# Swapping side chains on a minibinder for an ArsR-type helix-turn-helix domain

The site poses a problem of shape. It is largely helical and rich in leucine and methionine, with scattered polar and charged groups, so a binder must cover greasy surface without crowding it or burying unpaired charge. The target is an HTH arsR-type domain-containing protein from the Parcubacteria group, and the binder has 82 residues. All complexes here are models, and all outcomes are predictions drawn from them.

Target sequence: MSELCKQMAKMGKGLGNENRFTILQVLMKKPSTVGEISKKVELPQPSVSQHLKVLKEANLVENTRKGQEVLYKVNVSFMASLLKTLTTNLSNKNY

Starting binder, the first lead: SEEKEMLKIALQQAYLIILKLEDGPSEKFEKNEKKFFKALKEGDPKEAIKALIEMVKDQENGNSEAREEILELLEKLLKILQ

Modelled complex:
Amino acid sequence: MSELCKQMAKMGKGLGNENRFTILQVLMKKPSTVGEISKKVELPQPSVSQHLKVLKEANLVENTRKGQEVLYKVNVSFMASLLKTLTTNLSNKNY
Amino acid sequence: SEEKEMLKIALQQAYLIILKLEDGPSEKFEKNEKKFFKALKEGDPKEAIKALIEMVKDQENGNSEAREEILELLEKLLKILQ
């Protein structure tokens, strides 16, 4: 199984849930804490934390510590790099 | 299929990048955003790509280099489907 196929499986899992996609939309606009995300998407914090775990496993988000809070943000460079790879792959394989 | 799933993921990533670059969405941007999600749900990648292209073109402010790169990628994808 190619590395691209493995990344695609993780990406599909990360993007394939409506609540996780909404969390990504929030984070694309502003890095946020679990509490801030919970308010914006109207989901309990444990649910948000589980979605963030899946997104982190897909390399779509990363976290950093800012004081006593954990701040989540989208891994934009990875996303852009993968998009470029996907576009090239689709073009070269005549899909 | 694998190819259809790969394309769907690419379009979702393109959308998220366009959303990151967006600076104060217009009514046209929001209309095309709705068209994009409708096209994705209906499995119509040509219409999804066209909607994304319109969203990029609607946003003239901000980082023009990044917008040109994403637009180039979208047009390449559209050619593959024709």
């Amino acid at each position: 199984m190619s590395e691209l196929c493995k990344q695609m499986a993780k990406m599909g899992k990360g993007l394939g849930n409506e609540n996780r996609f909404t969390i990504l939309q929030v984070l694309m606009k502003k890095p946020s804490t679990v509490g801030e995300i919970s308010k914006k998407v109207e989901l309990p914090q444990p649910s948000v934390s589980q979605h963030l775990k899946v997104l982190k496993e897909a390399n779509l988000v990363e976290n950093t510590r800012k004081g006593q809070e954990v701040l989540y943000k989208v891994n934009v460079s990875f996303m852009a790099s993968l998009l470029k790879t996907l576009t090239t792959n689709l073009s070269n394989k005549n899909y | 299929s694998e190819e259809k799933e790969m394309l769907k993921i690419a379009l979702q990533q393109a959308y998220l990048i366009i959303l990151k670059l967006e600076d104060g969405p217009s009514e046209k941007f929001e209309k095309n955003e709705k068209k994009f999600f409708k096209a994705l749900k209906e499995g119509d990648p040509k219409e999804a790509i066209k909607a994304l292209i319109e969203m990029v073109k609607d946003q003239e402010n901000g980082n023009s280099e990044a917008r040109e790169e994403i637009l180039e990628l979208l047009e390449k994808l559209l050619k593959i489907l024709q």

## Glutamate 3 to methionine, alanine 10 to leucine

Here's what these swaps do: they sharply lower predicted affinity. Binder Met3 reaches target Tyr95, and Leu10 adds target Leu83 to alanine's contact with Leu86. However, binder Leu7 loses target Leu90 and Ile17 loses target Met79, suggesting that added bulk displaces the first helix.

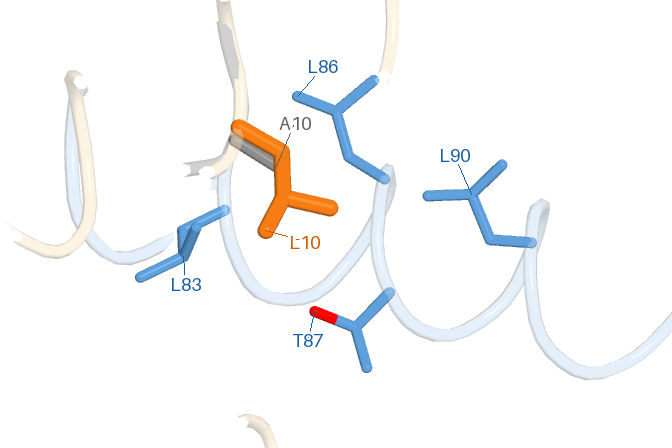
Alanine 10 to leucine near target Leu83 and Leu86, with the old side chain gray, the new orange and target residues blue. These views use one predicted model apiece and draw its polar contacts as dashes; the text follows the consensus of the predictions, so the two can differ.

## Isoleucine 9 to valine, glutamine 13 to leucine, aspartate 23 to threonine

Status: predicted affinity greatly improved. Binder Leu13 gives up glutamine's hydrogen bond to the target Met79 backbone but lies against Met79, Leu82 and now Leu83, plausibly a better match for this oily patch. Val9 keeps target Met8, Met11 and Leu86 while releasing Gly12, and loop position 23 remains unengaged. All three swaps carry forward as the current lead.

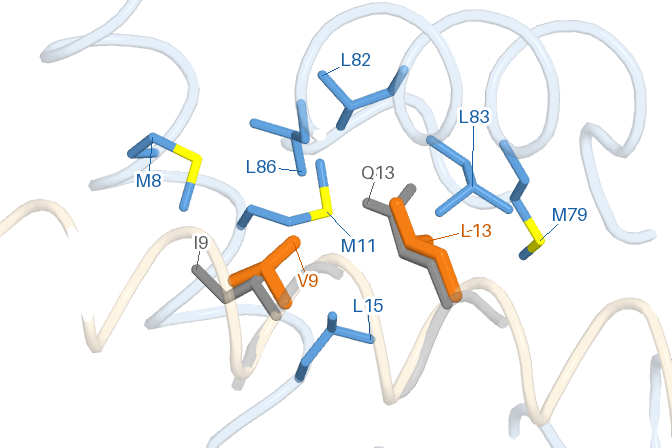
Glutamine 13 to leucine and isoleucine 9 to valine, with target Met8, Met11, Met79 and Leu83.

## Glutamate 3 to aspartate, leucine 13 to glutamine

This design is predicted to badly underperform the current lead. Binder Asp3 forms a salt bridge with target Lys93. Gln13 recovers its backbone hydrogen bond but abandons target Leu82 and Leu83. Hydrophobic coverage seems worth more than these polar bonds, though neither swap is isolated.

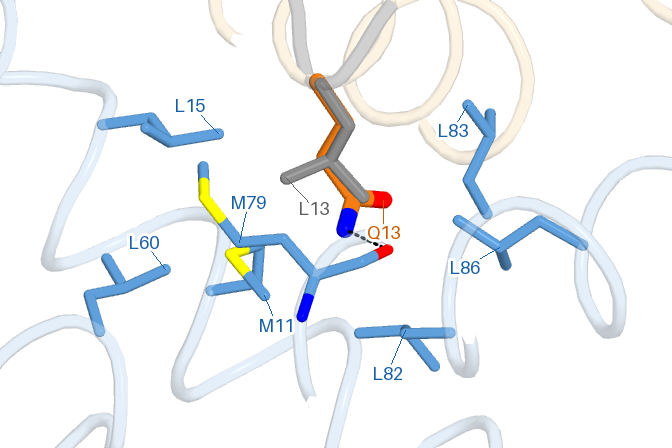
Leucine 13 to glutamine among target Met11, Met79, Leu82 and Leu83.

## Glutamate 3 to tyrosine, lysine 20 to arginine, glutamate 33 to aspartate

These swaps leave computed affinity about unchanged. Binder Tyr3 trades target Lys93 for Leu90, Arg20 adds a hydrogen bond to the target Met28 backbone, and Asp33 drops a marginal contact. Binder Leu16 loses target Met79, so gains and losses may cancel. The lead stands.

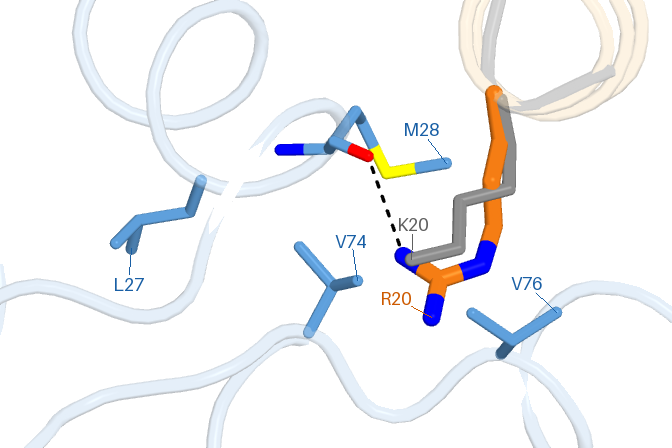
Lysine 20 to arginine beside target Met28 and Val76.

## Alanine 14 to asparagine, leucine 16 to arginine, leucine 73 to glutamine

Status: predicted affinity greatly diminished, with no reliable binding arrangement. In the lead, binder Leu16 nestles among target Phe21, Leu24, Met28 and Met79, while Ala14 and Leu73 lie by target Leu83. Polar groups, especially charged arginine, probably suit these surroundings poorly.

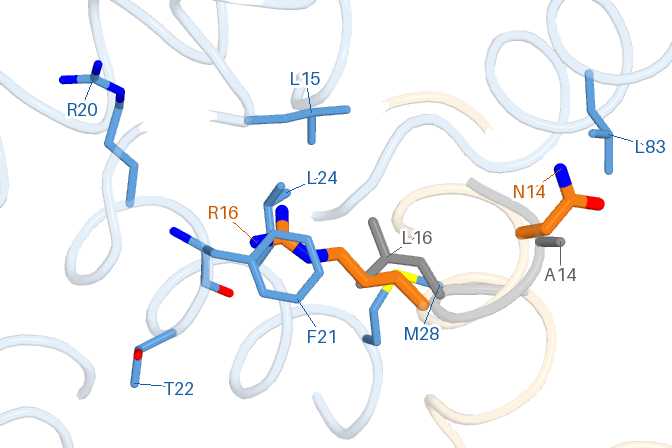
Leucine 16 to arginine and alanine 14 to asparagine, overlaid on the earlier pose, near target Phe21, Leu24 and Leu83.

## Valine 9 to isoleucine, isoleucine 70 to lysine

In the model, this binder falls far behind the current lead. Binder Ile9 meets the same target residues as valine, while Lys70, in the fourth helix, loses a faint touch on target Leu83. Binder Glu22 also loses its salt bridge to target Lys29. These modest changes hardly explain so large a drop.

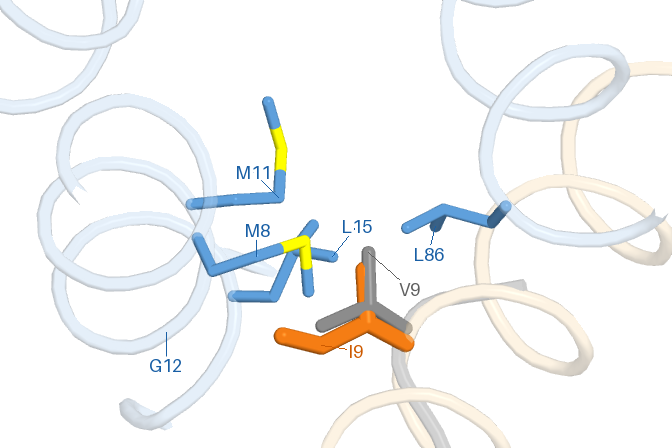
Valine 9 to isoleucine near target Met8, Met11 and Leu86.

## Glutamine 12 to tryptophan, phenylalanine 37 to leucine

Here the swaps steeply reduce predicted affinity. Binder Trp12 keeps target Leu15, but both it and Leu37, in the second helix, let go of target Phe21. Binder Tyr15 also loses its hydrogen bond to target Gln25. Uncovering the Phe21 ring is a likely cost.

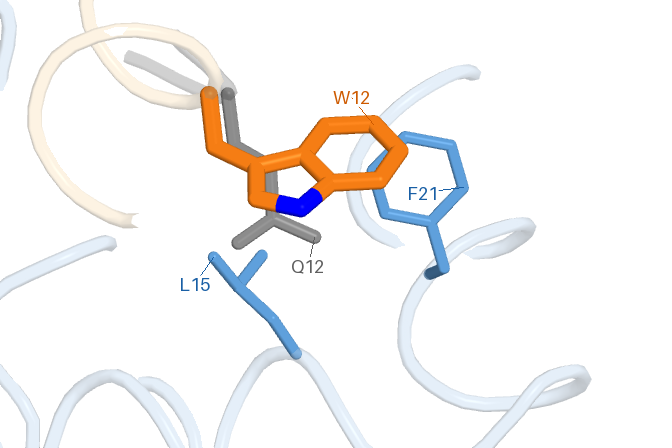
Glutamine 12 to tryptophan beside target Leu15 and Phe21.

## Alanine 10 to tryptophan, leucine 16 to phenylalanine

Status: modelled affinity diminished versus the current lead. Binder Trp10 spreads over target Leu83, Leu86 and Leu90 and hydrogen-bonds to Thr87, while Phe16 adds target Gln25. Yet binder Leu7, Tyr15 and Leu19 each give up packing, as though the rings prop the helix away.

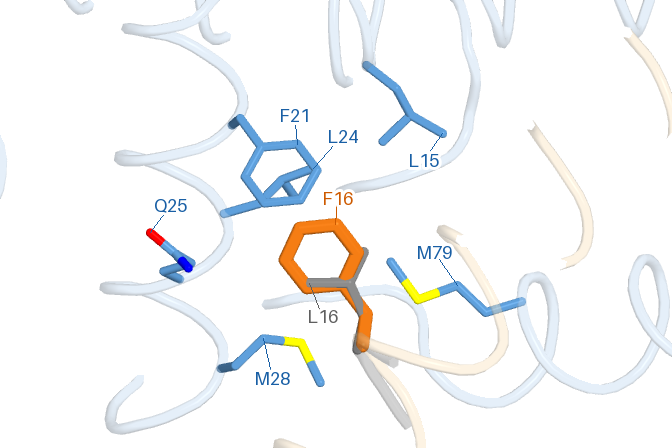
Leucine 16 to phenylalanine among target Phe21, Leu24, Gln25 and Met28.

## Alanine 14 to threonine, tyrosine 15 to valine, leucine 77 to tyrosine

This binder is expected to trail the lead badly, and its placement is uncertain. Valine cannot reproduce binder Tyr15's hydrogen bond to target Gln25 and offers less surface to Phe21. Thr14 and Tyr77 add bulk where the lead approaches target Leu83 and Thr87. Any of these could contribute.

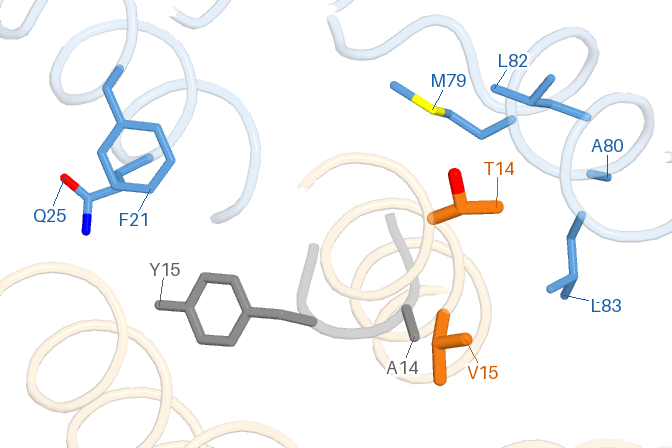
Alanine 14 to threonine and tyrosine 15 to valine, with target Phe21, Gln25 and Leu83.

## Alanine 10 to leucine, lysine 76 to tyrosine

The pair cuts predicted affinity sharply. Binder Leu10 extends to target Leu83 and Thr87, while Tyr76 shifts from target Thr87 to Ser91. Binder Leu77 loses target Thr87, and Leu19 and Glu22 lose target Lys29. Enlarging position 10 again accompanies losses elsewhere, hinting at limited room.

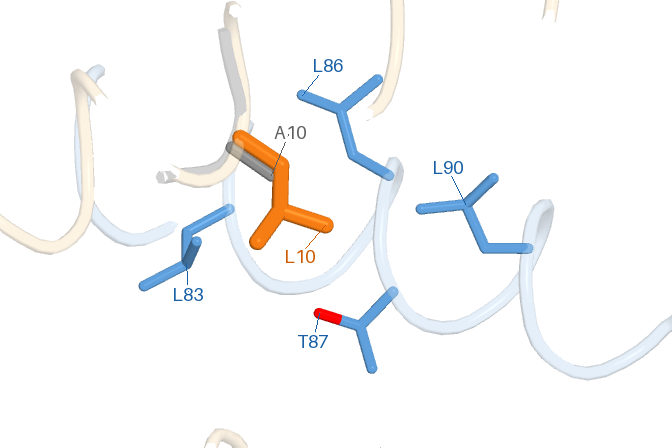
Alanine 10 to leucine near target Leu83, Leu86 and Thr87.

## Leucine 13 to tryptophan, leucine 16 to tyrosine

Status: computed affinity far below the lead, and no trustworthy complex emerges. Both binder leucines sit centrally in the lead, sharing target Met79. Broad, rigid rings may not fit the spaces they fill.

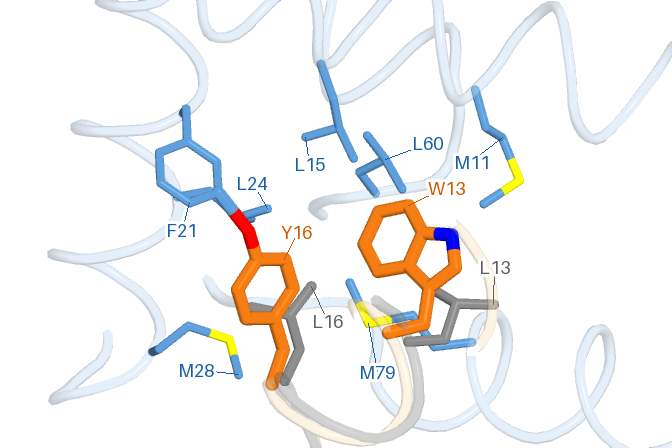
Leucine 13 to tryptophan and leucine 16 to tyrosine around target Phe21, Met28 and Met79.

## Leucine 73 to tyrosine, isoleucine 80 to valine

This design is predicted to perform like the current lead, which stays. Binder Tyr73 preserves contact with target Leu83, Lys84 and Thr87. The shorter Val80 loses target Leu90, but binder Leu77 picks it up, perhaps compensating.

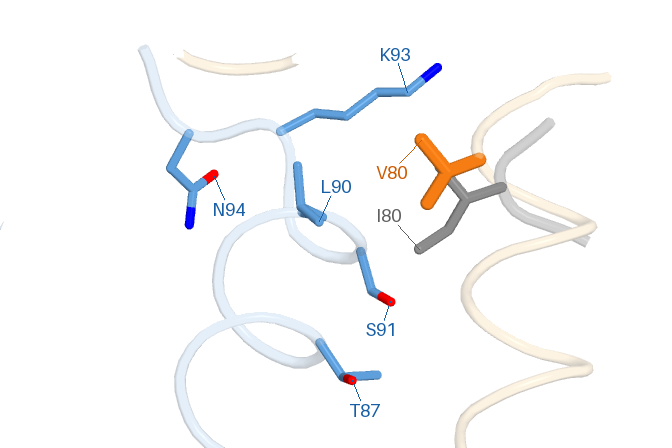
Isoleucine 80 to valine near target Leu90 and Ser91.

## Glutamate 3 to lysine, isoleucine 17 to leucine

These swaps keep predicted affinity roughly level and are not adopted. Binder Lys3 leaves target Lys93, unsurprisingly for like charges, and only grazes Leu90. Leu17 covers target Met79 and Ala80 as isoleucine does, suggesting either isomer fits.

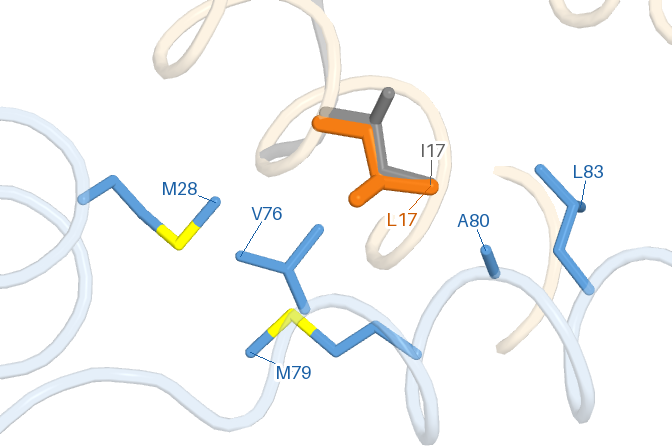
Isoleucine 17 to leucine beside target Met79 and Ala80.

## Alanine 10 to serine, glutamine 12 to asparagine, glutamate 22 to arginine

Status: predicted affinity lower than the lead's. Binder Ser10 only brushes the target's leucines, and the shorter Asn12 keeps target Phe21 but misses Leu15. In the loop, Arg22 replaces a salt bridge with a like charge beside target Lys29. Each could weaken the fit.

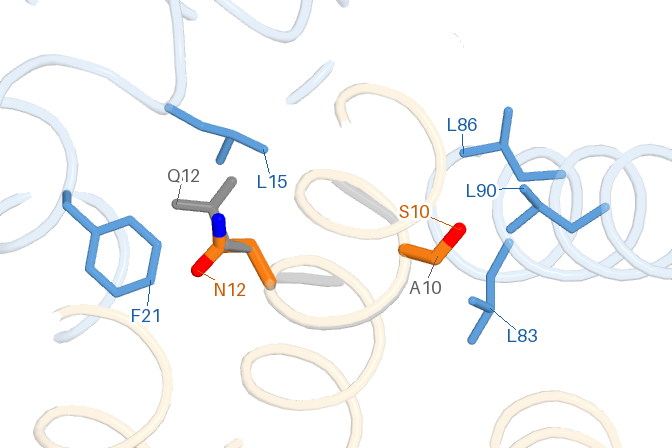
Glutamine 12 to asparagine and alanine 10 to serine, with target Leu15, Phe21 and Leu86.

## Valine 9 to threonine, leucine 16 to valine, lysine 20 to methionine

The binder is predicted to fare far worse than the lead, without a dependable docking position. Thr9 would bring a hydroxyl toward target Met8 and Met11, Val16 may underfill leucine's pocket, and Met20 removes a charge near target Met28. Their effects cannot be separated.

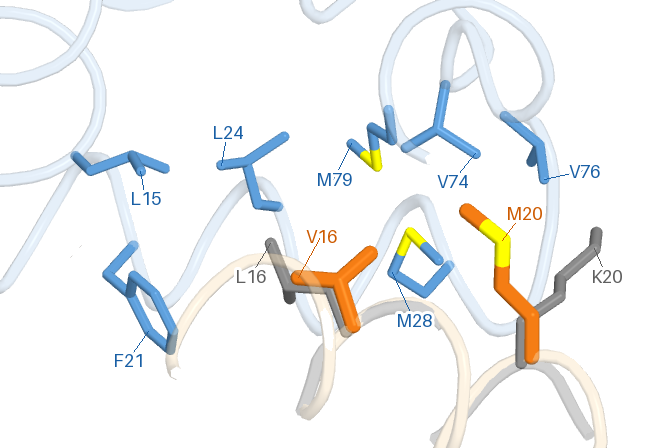
Leucine 16 to valine and lysine 20 to methionine, overlaid on the earlier pose, near target Leu24, Met28 and Val76.

## Lysine 76 to serine, leucine 77 to threonine

This pair greatly lowers modelled affinity. Both original binder residues rest on target Thr87, whereas Ser76 makes no lasting contact and Thr77 scarcely reaches it. Binder Ile80 also loses target Leu90. The fourth helix apparently needs longer side chains here.

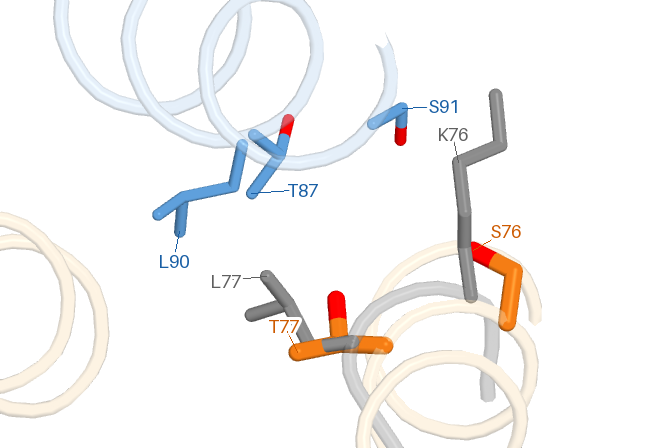
Leucine 77 to threonine and lysine 76 to serine beside target Thr87 and Leu90.

## Leucine 7 to isoleucine, lysine 20 to tyrosine

Status: predicted affinity about retained, so the lead stays. Binder Ile7 still meets target Leu90. Tyr20 keeps target Met28 and Val76 and adds Val74, on a strand, yet the wider coverage brings no net gain.

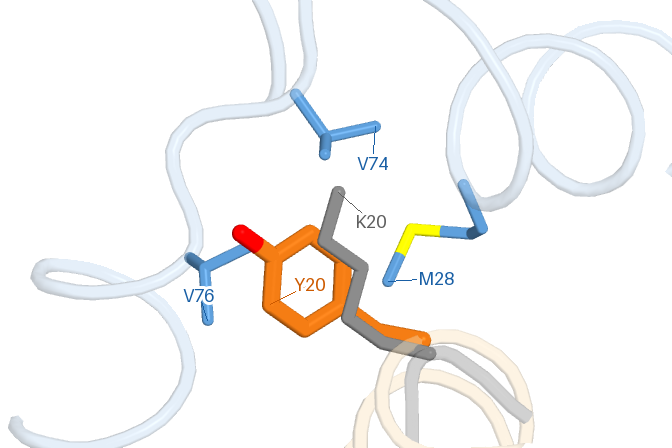
Lysine 20 to tyrosine with target Met28, Val74 and Val76.

## Glutamate 2 to methionine, lysine 20 to tyrosine

This binder is predicted to outperform the current lead, and both swaps are kept. Binder Glu2 only skims target Cys5, whereas Met2 settles against Cys5 and Met8. Tyr20 again reaches target Val74, and binder Met6 and Glu69 gain target Leu4 and Lys84, respectively. Comparison with the previous design points toward Met2's added hydrophobic contact, although Ile7 could have masked a benefit from Tyr20.

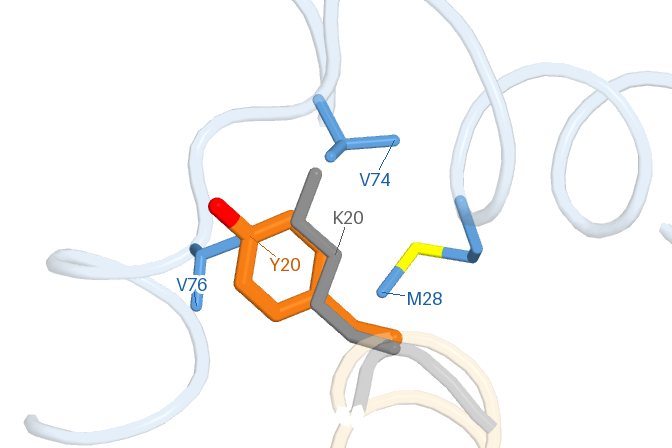
Lysine 20 to tyrosine beside target Met28, Val74 and Val76.

## What this target wants

That last design is the best overall, carrying Met2, Val9, Leu13, Tyr20 and Thr23. Its interface is modelled confidently, and its predicted affinity far exceeds the starting binder's.

Final binder: SMEKEMLKVALQLAYLIILYLETGPSEKFEKNEKKFFKALKEGDPKEAIKALIEMVKDQENGNSEAREEILELLEKLLKILQ

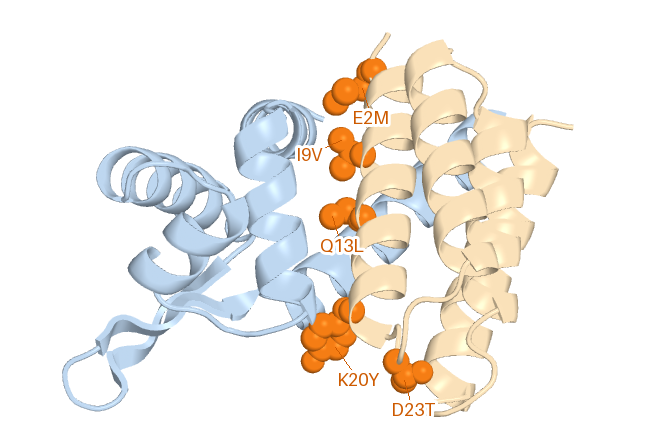
The whole final complex, with the target pale blue, the binder pale orange and side chains changed from the start as orange spheres.

The predictions favor a closely fitted first helix, although every inference comes from grouped swaps. Binder Leu13 and Leu16 supply medium aliphatic side chains around target Met79, flanked by small Val9 and Ala10 and by isoleucine or leucine at 17. Binder Met2 and Met6 cover the target's N-terminal helix, and Tyr20 covers the patch around target Val74.

They also favor keeping binder Gln12, Tyr15 and Phe37 around target Phe21, acidic Glu22 opposite target Lys29, and long side chains at binder 76 and 77 against target Thr87. Binder positions 3 and 73 appear more forgiving.

The models argue against bulk at binder position 10, rings or polar groups at 13 and 16, shortening 16, and positive charge at 22. Extra contacts seem to help only when neighboring ones stay seated.